The target was a DUF4913 domain-containing protein from Streptomycetaceae.

Target sequence: MSAGHGEGPTLDERVRRWEWFVSEVEEGFDTTWVWEYDQDIRCRDWLHDAWPILTERIRAHYQGELDALDDRFLAATAPIRPHGAGAVANPERWWRHRYPQRVSGTRREDHLPPTWSPTPAYVEL

Starting minibinder sequence: PSAEEIKRLIREKAKDKAEAEKLIAALEELQQKPGYKRFMALLDDVLNAQGNKYAPAYGAKFFGRDDLRKDRRLAKLAIRIVVLIA

The two are predicted to dock like this:
């Protein structure tokens, strides 16, 4: 039961959006848009929520690519530390607990989320 | 805005001549793309914004993804033009 057939972005479009975001983070996430990071990553939330309701054929078609993109994202990010030794909220949404290792743009340390610690490396693009 | 007006703004605002030349070359390449009119409309929105230019500039961030998705290099340069002009 693929809700949104012909009514919204296709599954392929969401995979492309995740791919694009992962590439941006690998190259150096543009800090101009730092407060939109949570909005930008919502395509991966959608993929997670949709995954169990896809057909087995569709899952098999995209599984390898999604796994590879997720591995790239993990390699390009660092964990956001939880408060103290407490449990991480929504651990199944692991991508939400990561921040870029490399950033670009002109916003400096005091203009980044305080949870992005230690401060990402600044790169020139 | 006209392409020449944008080029002048790039020359005025870029940190050095090398950056200005890179962004002007990117603008000239963008002129040959199907989405150029939409890009220029987004720049017009940025230039006409009063006060906070963030919202129209953020919209232009997705131009590269949605219109230039096979050309990440050009898409990044387009976004840099928007950010510079804002």
């Amino acid at each position: 039961m693929s809700a949104g057939h012909g009514e919204g972005p296709t599954l392929d479009e969401r995979v492309r959006r995740w791919e694009w975001f992962v590439s941006e983070v690998e190259e150096g996430f543009d800090t101009t848009w730092v407060w939109e990071y949570d909005q930008d990553i919502r395509c991966r939330d959608w993929l997670h929520d949709a995954w169990p309701i896809l057909t087995e054929r569709i899952r098999a078609h995209y599984q390898g690519e999604l796994d590879a993109l997720d591995d790239r994202f993990l390699a390009a990010t660092a964990p956001i530390r939880p408060h103290g030794a407490g449990a991480v909220a929504n651990p199944e949404r692991w991508w939400r607990h990561r921040y870029p290792q490399r950033v670009s743009g002109t916003r400096r340390e005091d203009h980044l989320p305080p949870t992005w610690s230690p401060t990402p490396a600044y790169v020139e693009l | 805005p006209s392409a020449e007006e944008i080029k002048r703004l790039i020359r005025e605002k870029a940190k050095d001549k090398a950056e200005a030349e890179k962004l002007i070359a990117a603008l000239e390449e963008l002129q040959q793309k199907p989405g150029y009119k939409r890009f220029m409309a987004l720049l017009d929105d940025v230039l006409n914004a009063q006060g906070n230019k963030y919202a129209p500039a953020y919209g232009a961030k997705f131009f590269g993804r949605d219109d230039l998705r096979k050309d990440r290099r050009l898409a990044k340069l387009a976004i840099r033009i928007v950010v510079l002009i804002a």

All structures and effects on binding described here were computed predictions, not measurements.

The first variant had glutamate in place of binder Arg65, which lay against target Arg17 and Trp20, and tyrosine in place of Arg72, which touched target Trp20 and Ser23 and formed a salt bridge with Glu27. The result was a predicted loss. The binder could no longer be placed reliably, perhaps because losing the salt bridge outweighed any relief of repulsion near target Arg17.

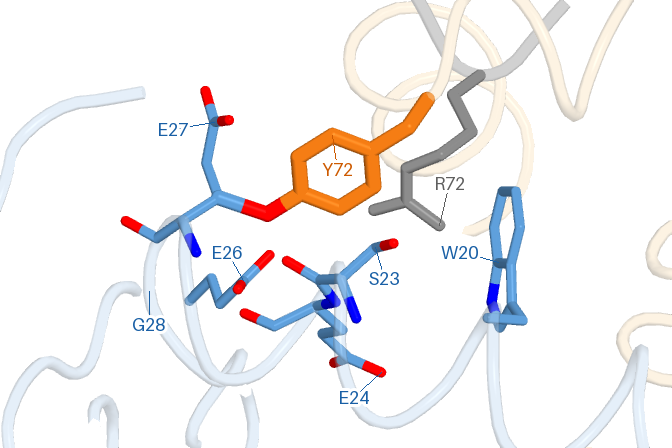
Tyrosine (orange) in place of binder Arg72 (gray), with target residues in blue, including Trp20, Ser23 and Glu27. Throughout, dashed lines are the polar contacts of just the one model drawn; the text follows the consensus of the predictions, so the two can differ.

Again from the starting sequence, asparagine was put in place of Tyr54, glutamate in place of Arg69 and glutamine in place of Ala75. The tyrosine had contacted target Trp33 and Glu36, while the arginine grazed target Trp20 and the alanine rested against it. A predicted loss followed, with no dependable binding arrangement. Lost aromatic packing or crowding at target Trp20 may have contributed.

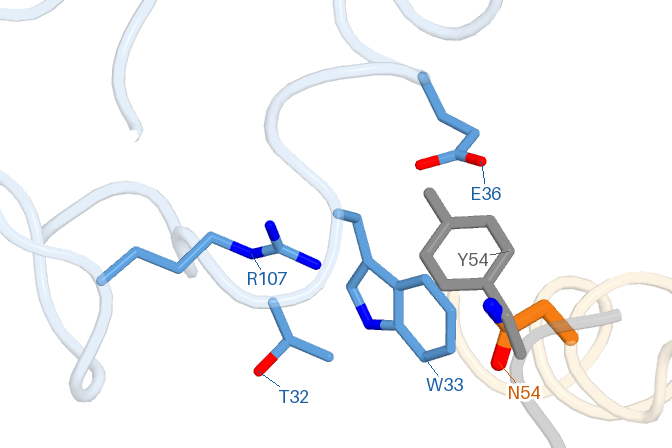
Asparagine in place of binder Tyr54, near target Thr32, Trp33, Glu36 and Arg107.

Glutamate was next tried in place of both Lys61, which paired with target Glu24 and Asp40, and Arg72, which paired with target Glu27. This gave a predicted loss and an uncertain complex. Both charge reversals probably set carboxylates against an acidic surface, turning attraction into repulsion.

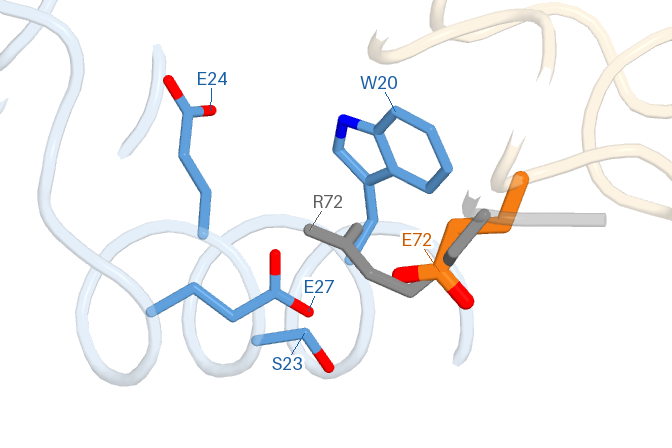
Glutamate in place of binder Arg72, near target Trp20, Glu24 and Glu27.

Another variant combined methionine in place of Tyr58 with glycine in place of Lys76. The tyrosine had lain against target Trp33 and Glu36 and hydrogen-bonded to Asp40, and the lysine had paired with target Glu27. The pair produced a predicted loss, leaving the binder's position unresolved. Neither replacement could supply those polar interactions, and glycine may also have loosened its helix.

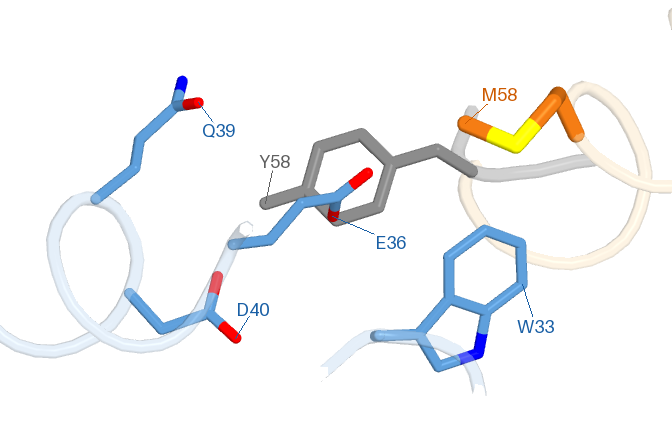
Methionine in place of binder Tyr58, near target Trp33, Glu36 and Asp40.

Asparagine in place of Asp45 neutralized a residue in the binder's third helix that had no consistent contact with the target. There was a predicted loss, and no reliable complex emerged. The contacts did not explain why.

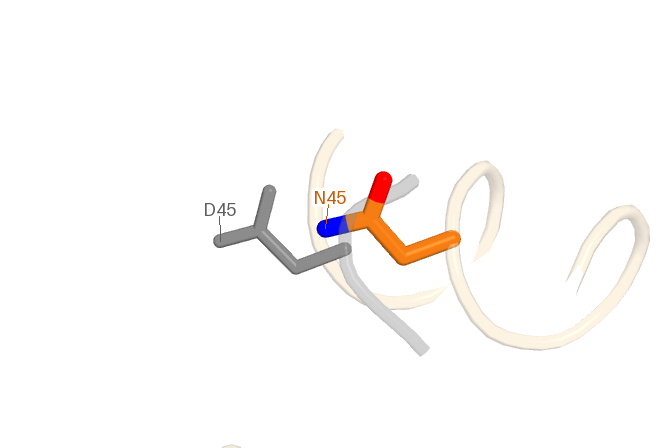
Asparagine in place of binder Asp45, with no target residue close enough to show.

Leucine in place of Lys61 was then paired with tyrosine in place of Arg72, changing the partners of target Glu24, Asp40 and Glu27. The outcome was a predicted loss, with the docking left in doubt. Since neither new residue was negative, simply removing these basic side chains appeared to be costly.

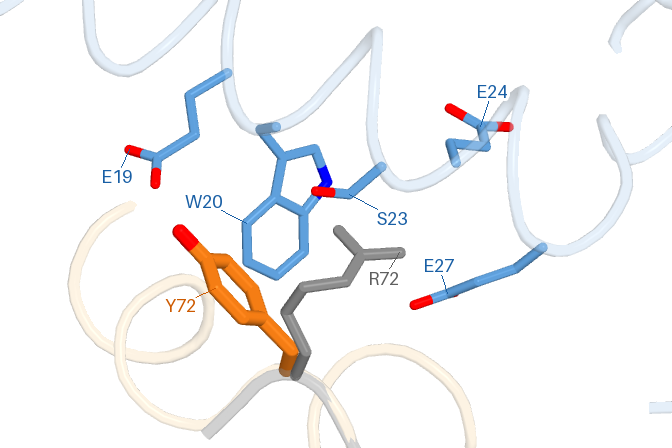
Tyrosine in place of binder Arg72, overlaid on the parent complex near target Trp20, Glu24 and Glu27.

Three substitutions fell in the binder's fourth helix: arginine in place of Tyr54, leucine in place of Ala57 and glutamine in place of Arg65. The tyrosine had contacted target Trp33 and Glu36, the alanine had scarcely reached Trp33, and the old arginine had lain against target Trp20 and the like-charged Arg17. Together they brought a large predicted gain, and this variant became the parent sequence.

Binder Arg54 formed a salt bridge with target Glu36 and a hydrogen bond to the Thr32 backbone, although it approached target Arg107. Leu57 rested against target Trp33, and Gln65 hydrogen-bonded to target Arg17 while still touching Trp20. Binder Lys61 lost its bridge to target Glu24. Charge pairing, fuller hydrophobic contact and relief of repulsion were all plausible causes, but none was isolated.

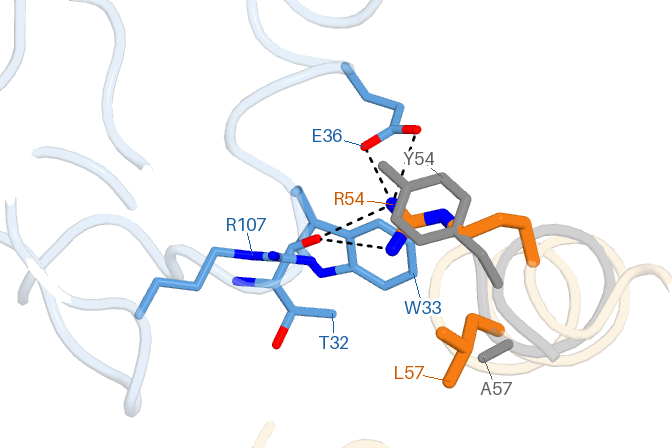
Arginine in place of binder Tyr54 and leucine in place of Ala57, near target Thr32, Trp33, Glu36 and Arg107.

The new parent sequence received valine in place of Leu57, glycine in place of Ala75 and glutamine in place of Lys76. The leucine had touched target Trp33, the alanine target Trp20, and the lysine target Glu27 and Leu125. The predicted loss was large, and no trustworthy placement remained. Smaller side chains probably covered the tryptophans less well, while glutamine could not form a salt bridge.

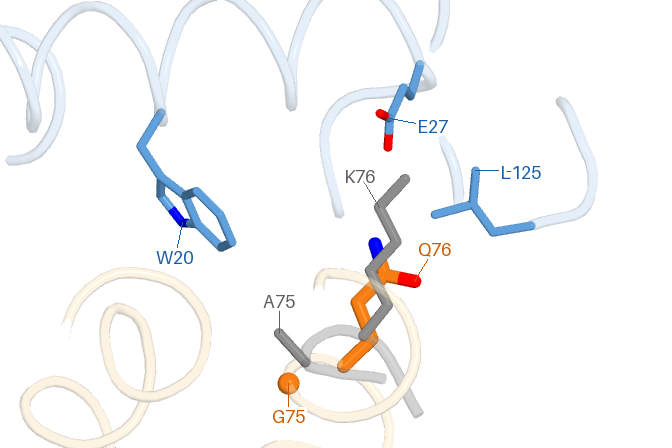
Glutamine in place of binder Lys76 and glycine in place of Ala75, near target Trp20, Glu27 and Leu125.

Leucine in place of Lys76, the residue bridging to target Glu27, was tested alone. It caused a predicted loss. The leucine only brushed target Trp20 and Glu27, and although binder Lys61 regained its bridge to target Glu24, this apparently did not make up for the missing charge pair.

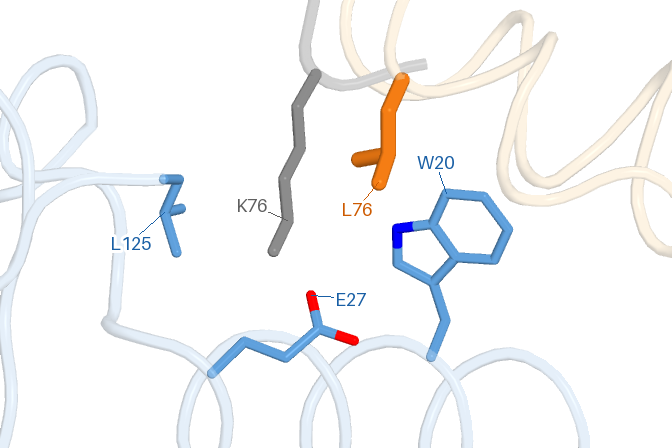
Leucine in place of binder Lys76, near target Trp20, Glu27 and Leu125.

Glutamate in place of Gln50 added a charge at a binder loop position with no lasting target contact. A predicted gain resulted, and the substitution entered the parent sequence. Glu50 made no lasting contact either. Elsewhere, binder Tyr58 gained packing against target Asp40, and binder Lys76 lost it against target Leu125, but these shifts offered no clear explanation.

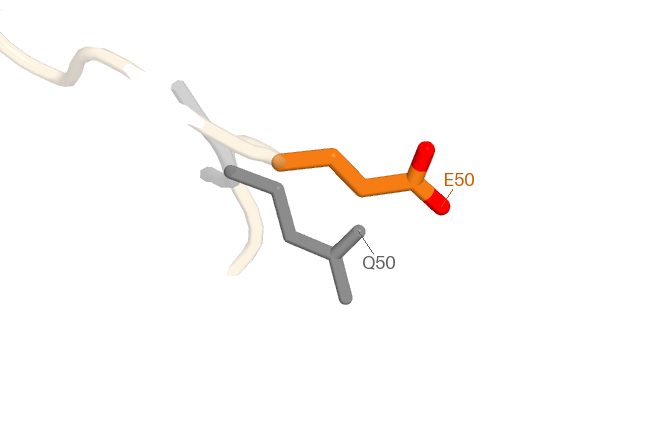
Glutamate in place of binder Gln50, with the earlier binder overlaid on the new model and no target residue near enough to show.

The next variant carried isoleucine in place of Gly64, which grazed target Trp20, and lysine in place of Asp66, which formed a salt bridge with target Arg17. It showed a predicted gain, and both substitutions were carried forward. Ile64 had no consistent target contact, Lys66 only skimmed target Glu13 and Arg17, and binder Arg54 lost packing against target Trp33. These contacts did not account for the gain, though replacing glycine may have steadied the helix.

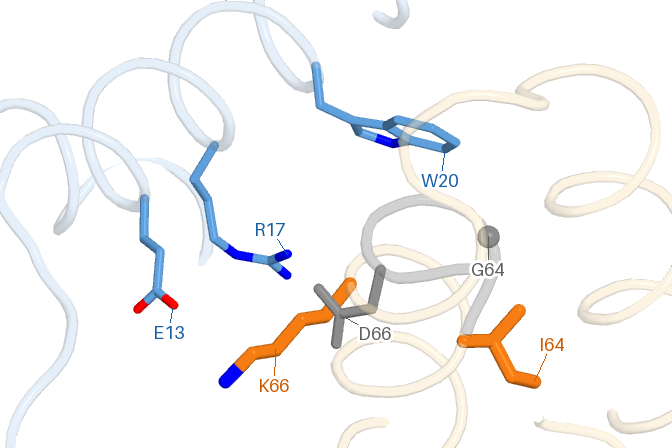
Lysine in place of binder Asp66 and isoleucine in place of Gly64, near target Glu13, Arg17 and Trp20.

Histidine was introduced in place of Gln65, the hydrogen-bond partner of target Arg17, along with methionine in place of Arg72, which bonded to target Glu27 and the Trp20 backbone. A large predicted loss ensued. Both new residues lay against target Trp20 without those polar bonds, and neighboring contacts shifted, with binder Ala75 losing its packing on that ring. Nonpolar contact seemed a poor substitute for the lost bonds.

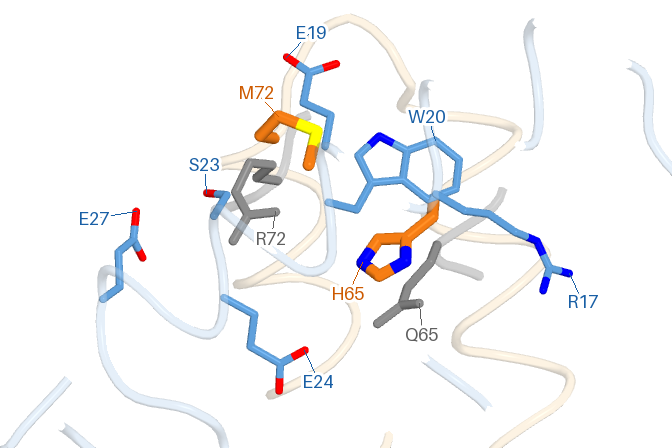
Methionine in place of binder Arg72 and histidine in place of Gln65, near target Arg17, Trp20 and Glu27.

Serine in place of Tyr58 accompanied alanine in place of Arg69. The tyrosine had spanned target Trp33, Glu36, Gln39 and Asp40, and the arginine had leaned on target Arg16. This variant suffered a large predicted loss. Ser58 made only a hydrogen bond to target Glu36, Ala69 hardly reached target Trp20, and binder Gln65 lost its bond to target Arg17. Removing the broad aromatic surface was a likely, though unisolated, cause.

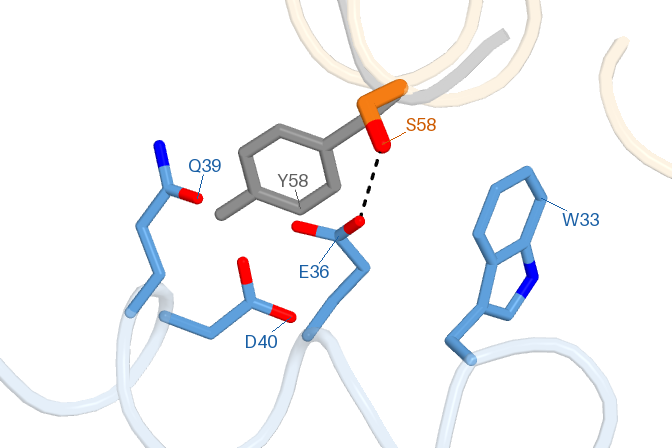
Serine in place of binder Tyr58, near target Trp33, Glu36, Gln39 and Asp40.

A further variant had tryptophan in place of Tyr58, histidine in place of Arg72 and leucine in place of Ala75, whose target partners had included Asp40, Glu27 and Trp20, respectively. The prediction was a large loss, without a well-defined complex. Extra bulk at binder positions 58 and 75 may have crowded the interface, and the shorter, mostly neutral histidine was unlikely to preserve the salt bridge.

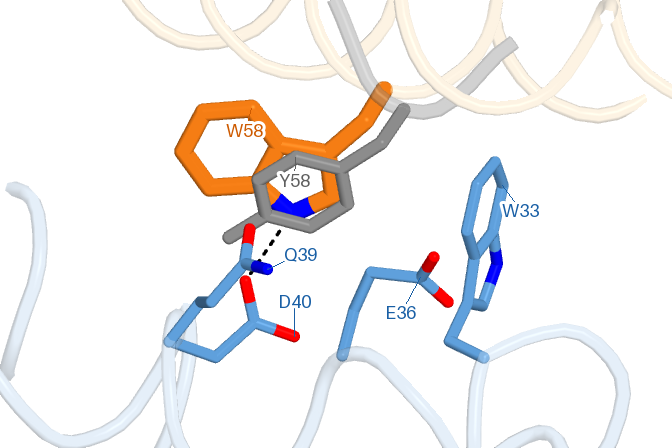
Tryptophan in place of binder Tyr58, near target Trp33, Glu36, Gln39 and Asp40.

Arginine in place of Tyr58 was combined with asparagine in place of Phe62 and tyrosine in place of Lys76. The old residues had met the target at the patch around Asp40, at Arg17 and at Glu27, respectively. The combination led to a large predicted loss. Arg58 bonded to target Glu36 and Gln39, Asn62 made no persistent contact, and Tyr76 lay across target Trp20, Glu24 and Glu27 without a salt bridge. Binder Arg54 lost its bonds to target Thr32 and Glu36, possibly through competition between the two arginines, and binder Gln65 lost its bond to target Arg17.

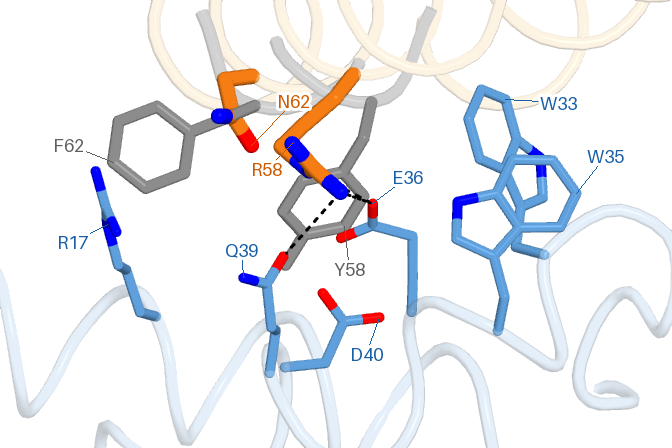
Arginine in place of binder Tyr58 and asparagine in place of Phe62, near target Arg17, Trp33, Glu36 and Gln39.

Two starting residues were then restored: glutamine in place of Glu50, which had no regular target partner, and arginine in place of Gln65, which contacted target Arg17 and Trp20. This yielded a predicted loss. Arg65 still touched target Trp20 and paired with Asp40, but lacked the hydrogen bond to Arg17. Gln50 stayed out of steady contact, yet undoing the earlier gain there could also have been responsible.

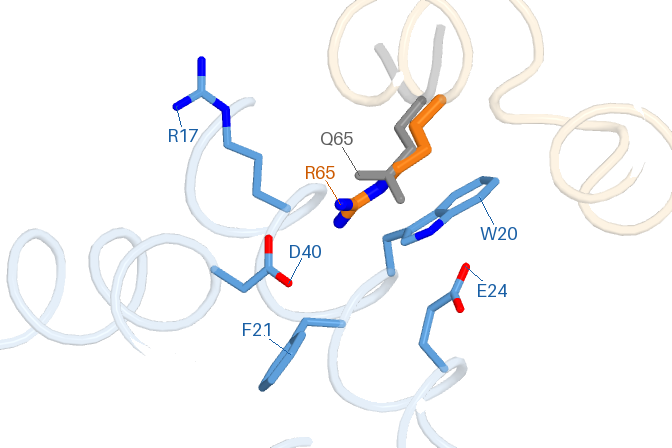
Arginine in place of binder Gln65, near target Arg17, Trp20 and Asp40.

Glutamine in place of Arg69 altered the binder loop residue resting on target Arg16. Predicted binding was essentially unchanged, and the parent sequence was retained. Glutamine made the same contact, suggesting that it did not require a positive charge.

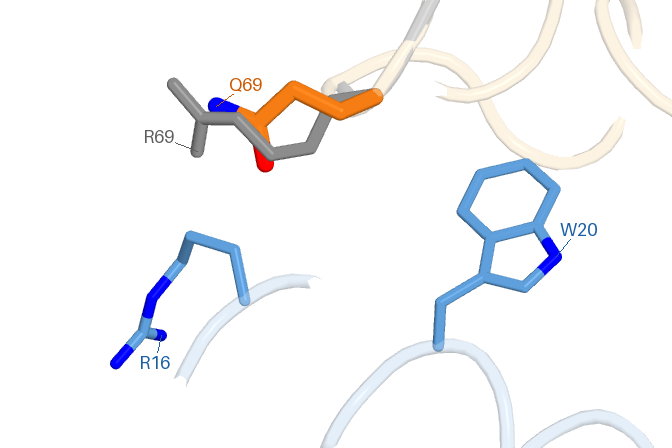
Glutamine in place of binder Arg69, near target Arg16 and Trp20.

Glutamate in place of Ala18 and tyrosine in place of Leu23, both binder residues without steady target contacts, were joined by tyrosine in place of Arg69, the neighbor of target Arg16. The variant registered a predicted loss. Tyr69 touched target Arg16 and Trp20 and hydrogen-bonded to Glu19, while the other two remained off the interface. The added contacts did not explain the loss, which may have arisen within the binder's own fold.

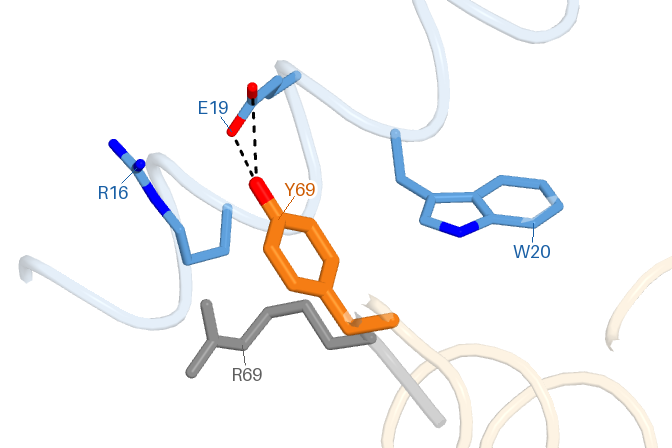
Tyrosine in place of binder Arg69, near target Arg16, Glu19 and Trp20.

The best design overall carried Glu50, Arg54, Leu57, Ile64, Gln65 and Lys66. It showed a large predicted gain over the start and a confidently modelled interface.

Final minibinder sequence: PSAEEIKRLIREKAKDKAEAEKLIAALEELQQKPGYKRFMALLDDVLNAEGNKRAPLYGAKFFIQKDLRKDRRLAKLAIRIVVLIA

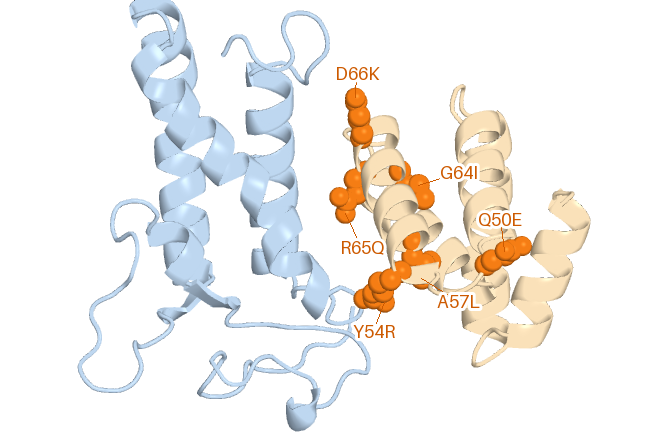
The whole final complex, with the target pale blue, the binder pale orange and side chains that differ from the start as orange spheres.

The predictions favored a binder that covered two target tryptophans and supplied positive partners for the acidic residues nearby. Target Trp33 was met by binder Leu57, Tyr58, Lys61, Ile79 and Val83, and target Trp20 by binder Gln65, Arg72 and the small Ala75. The long, basic binder residues Arg54 and Lys61 paired with target Glu36 and Asp40, while binder Arg72 and Lys76 shared target Glu27. Tyrosine suited position 58, offering both broad packing and a hydrogen bond to target Asp40. Beside target Arg17, the favored designs had an aromatic Phe62 and a neutral, hydrogen-bonding Gln65. Binder position 69 tolerated glutamine, and Glu50 and the combination of Ile64 with Lys66 were preferred for reasons the contacts left unclear.

The predictions disfavored leucine at binder position 76 and, away from the interface, asparagine at 45. On the less direct evidence of combined substitutions, they also argued against removing or reversing the positive charges at 61 and 72, replacing Tyr58, shortening Leu57 or changing the size of Ala75.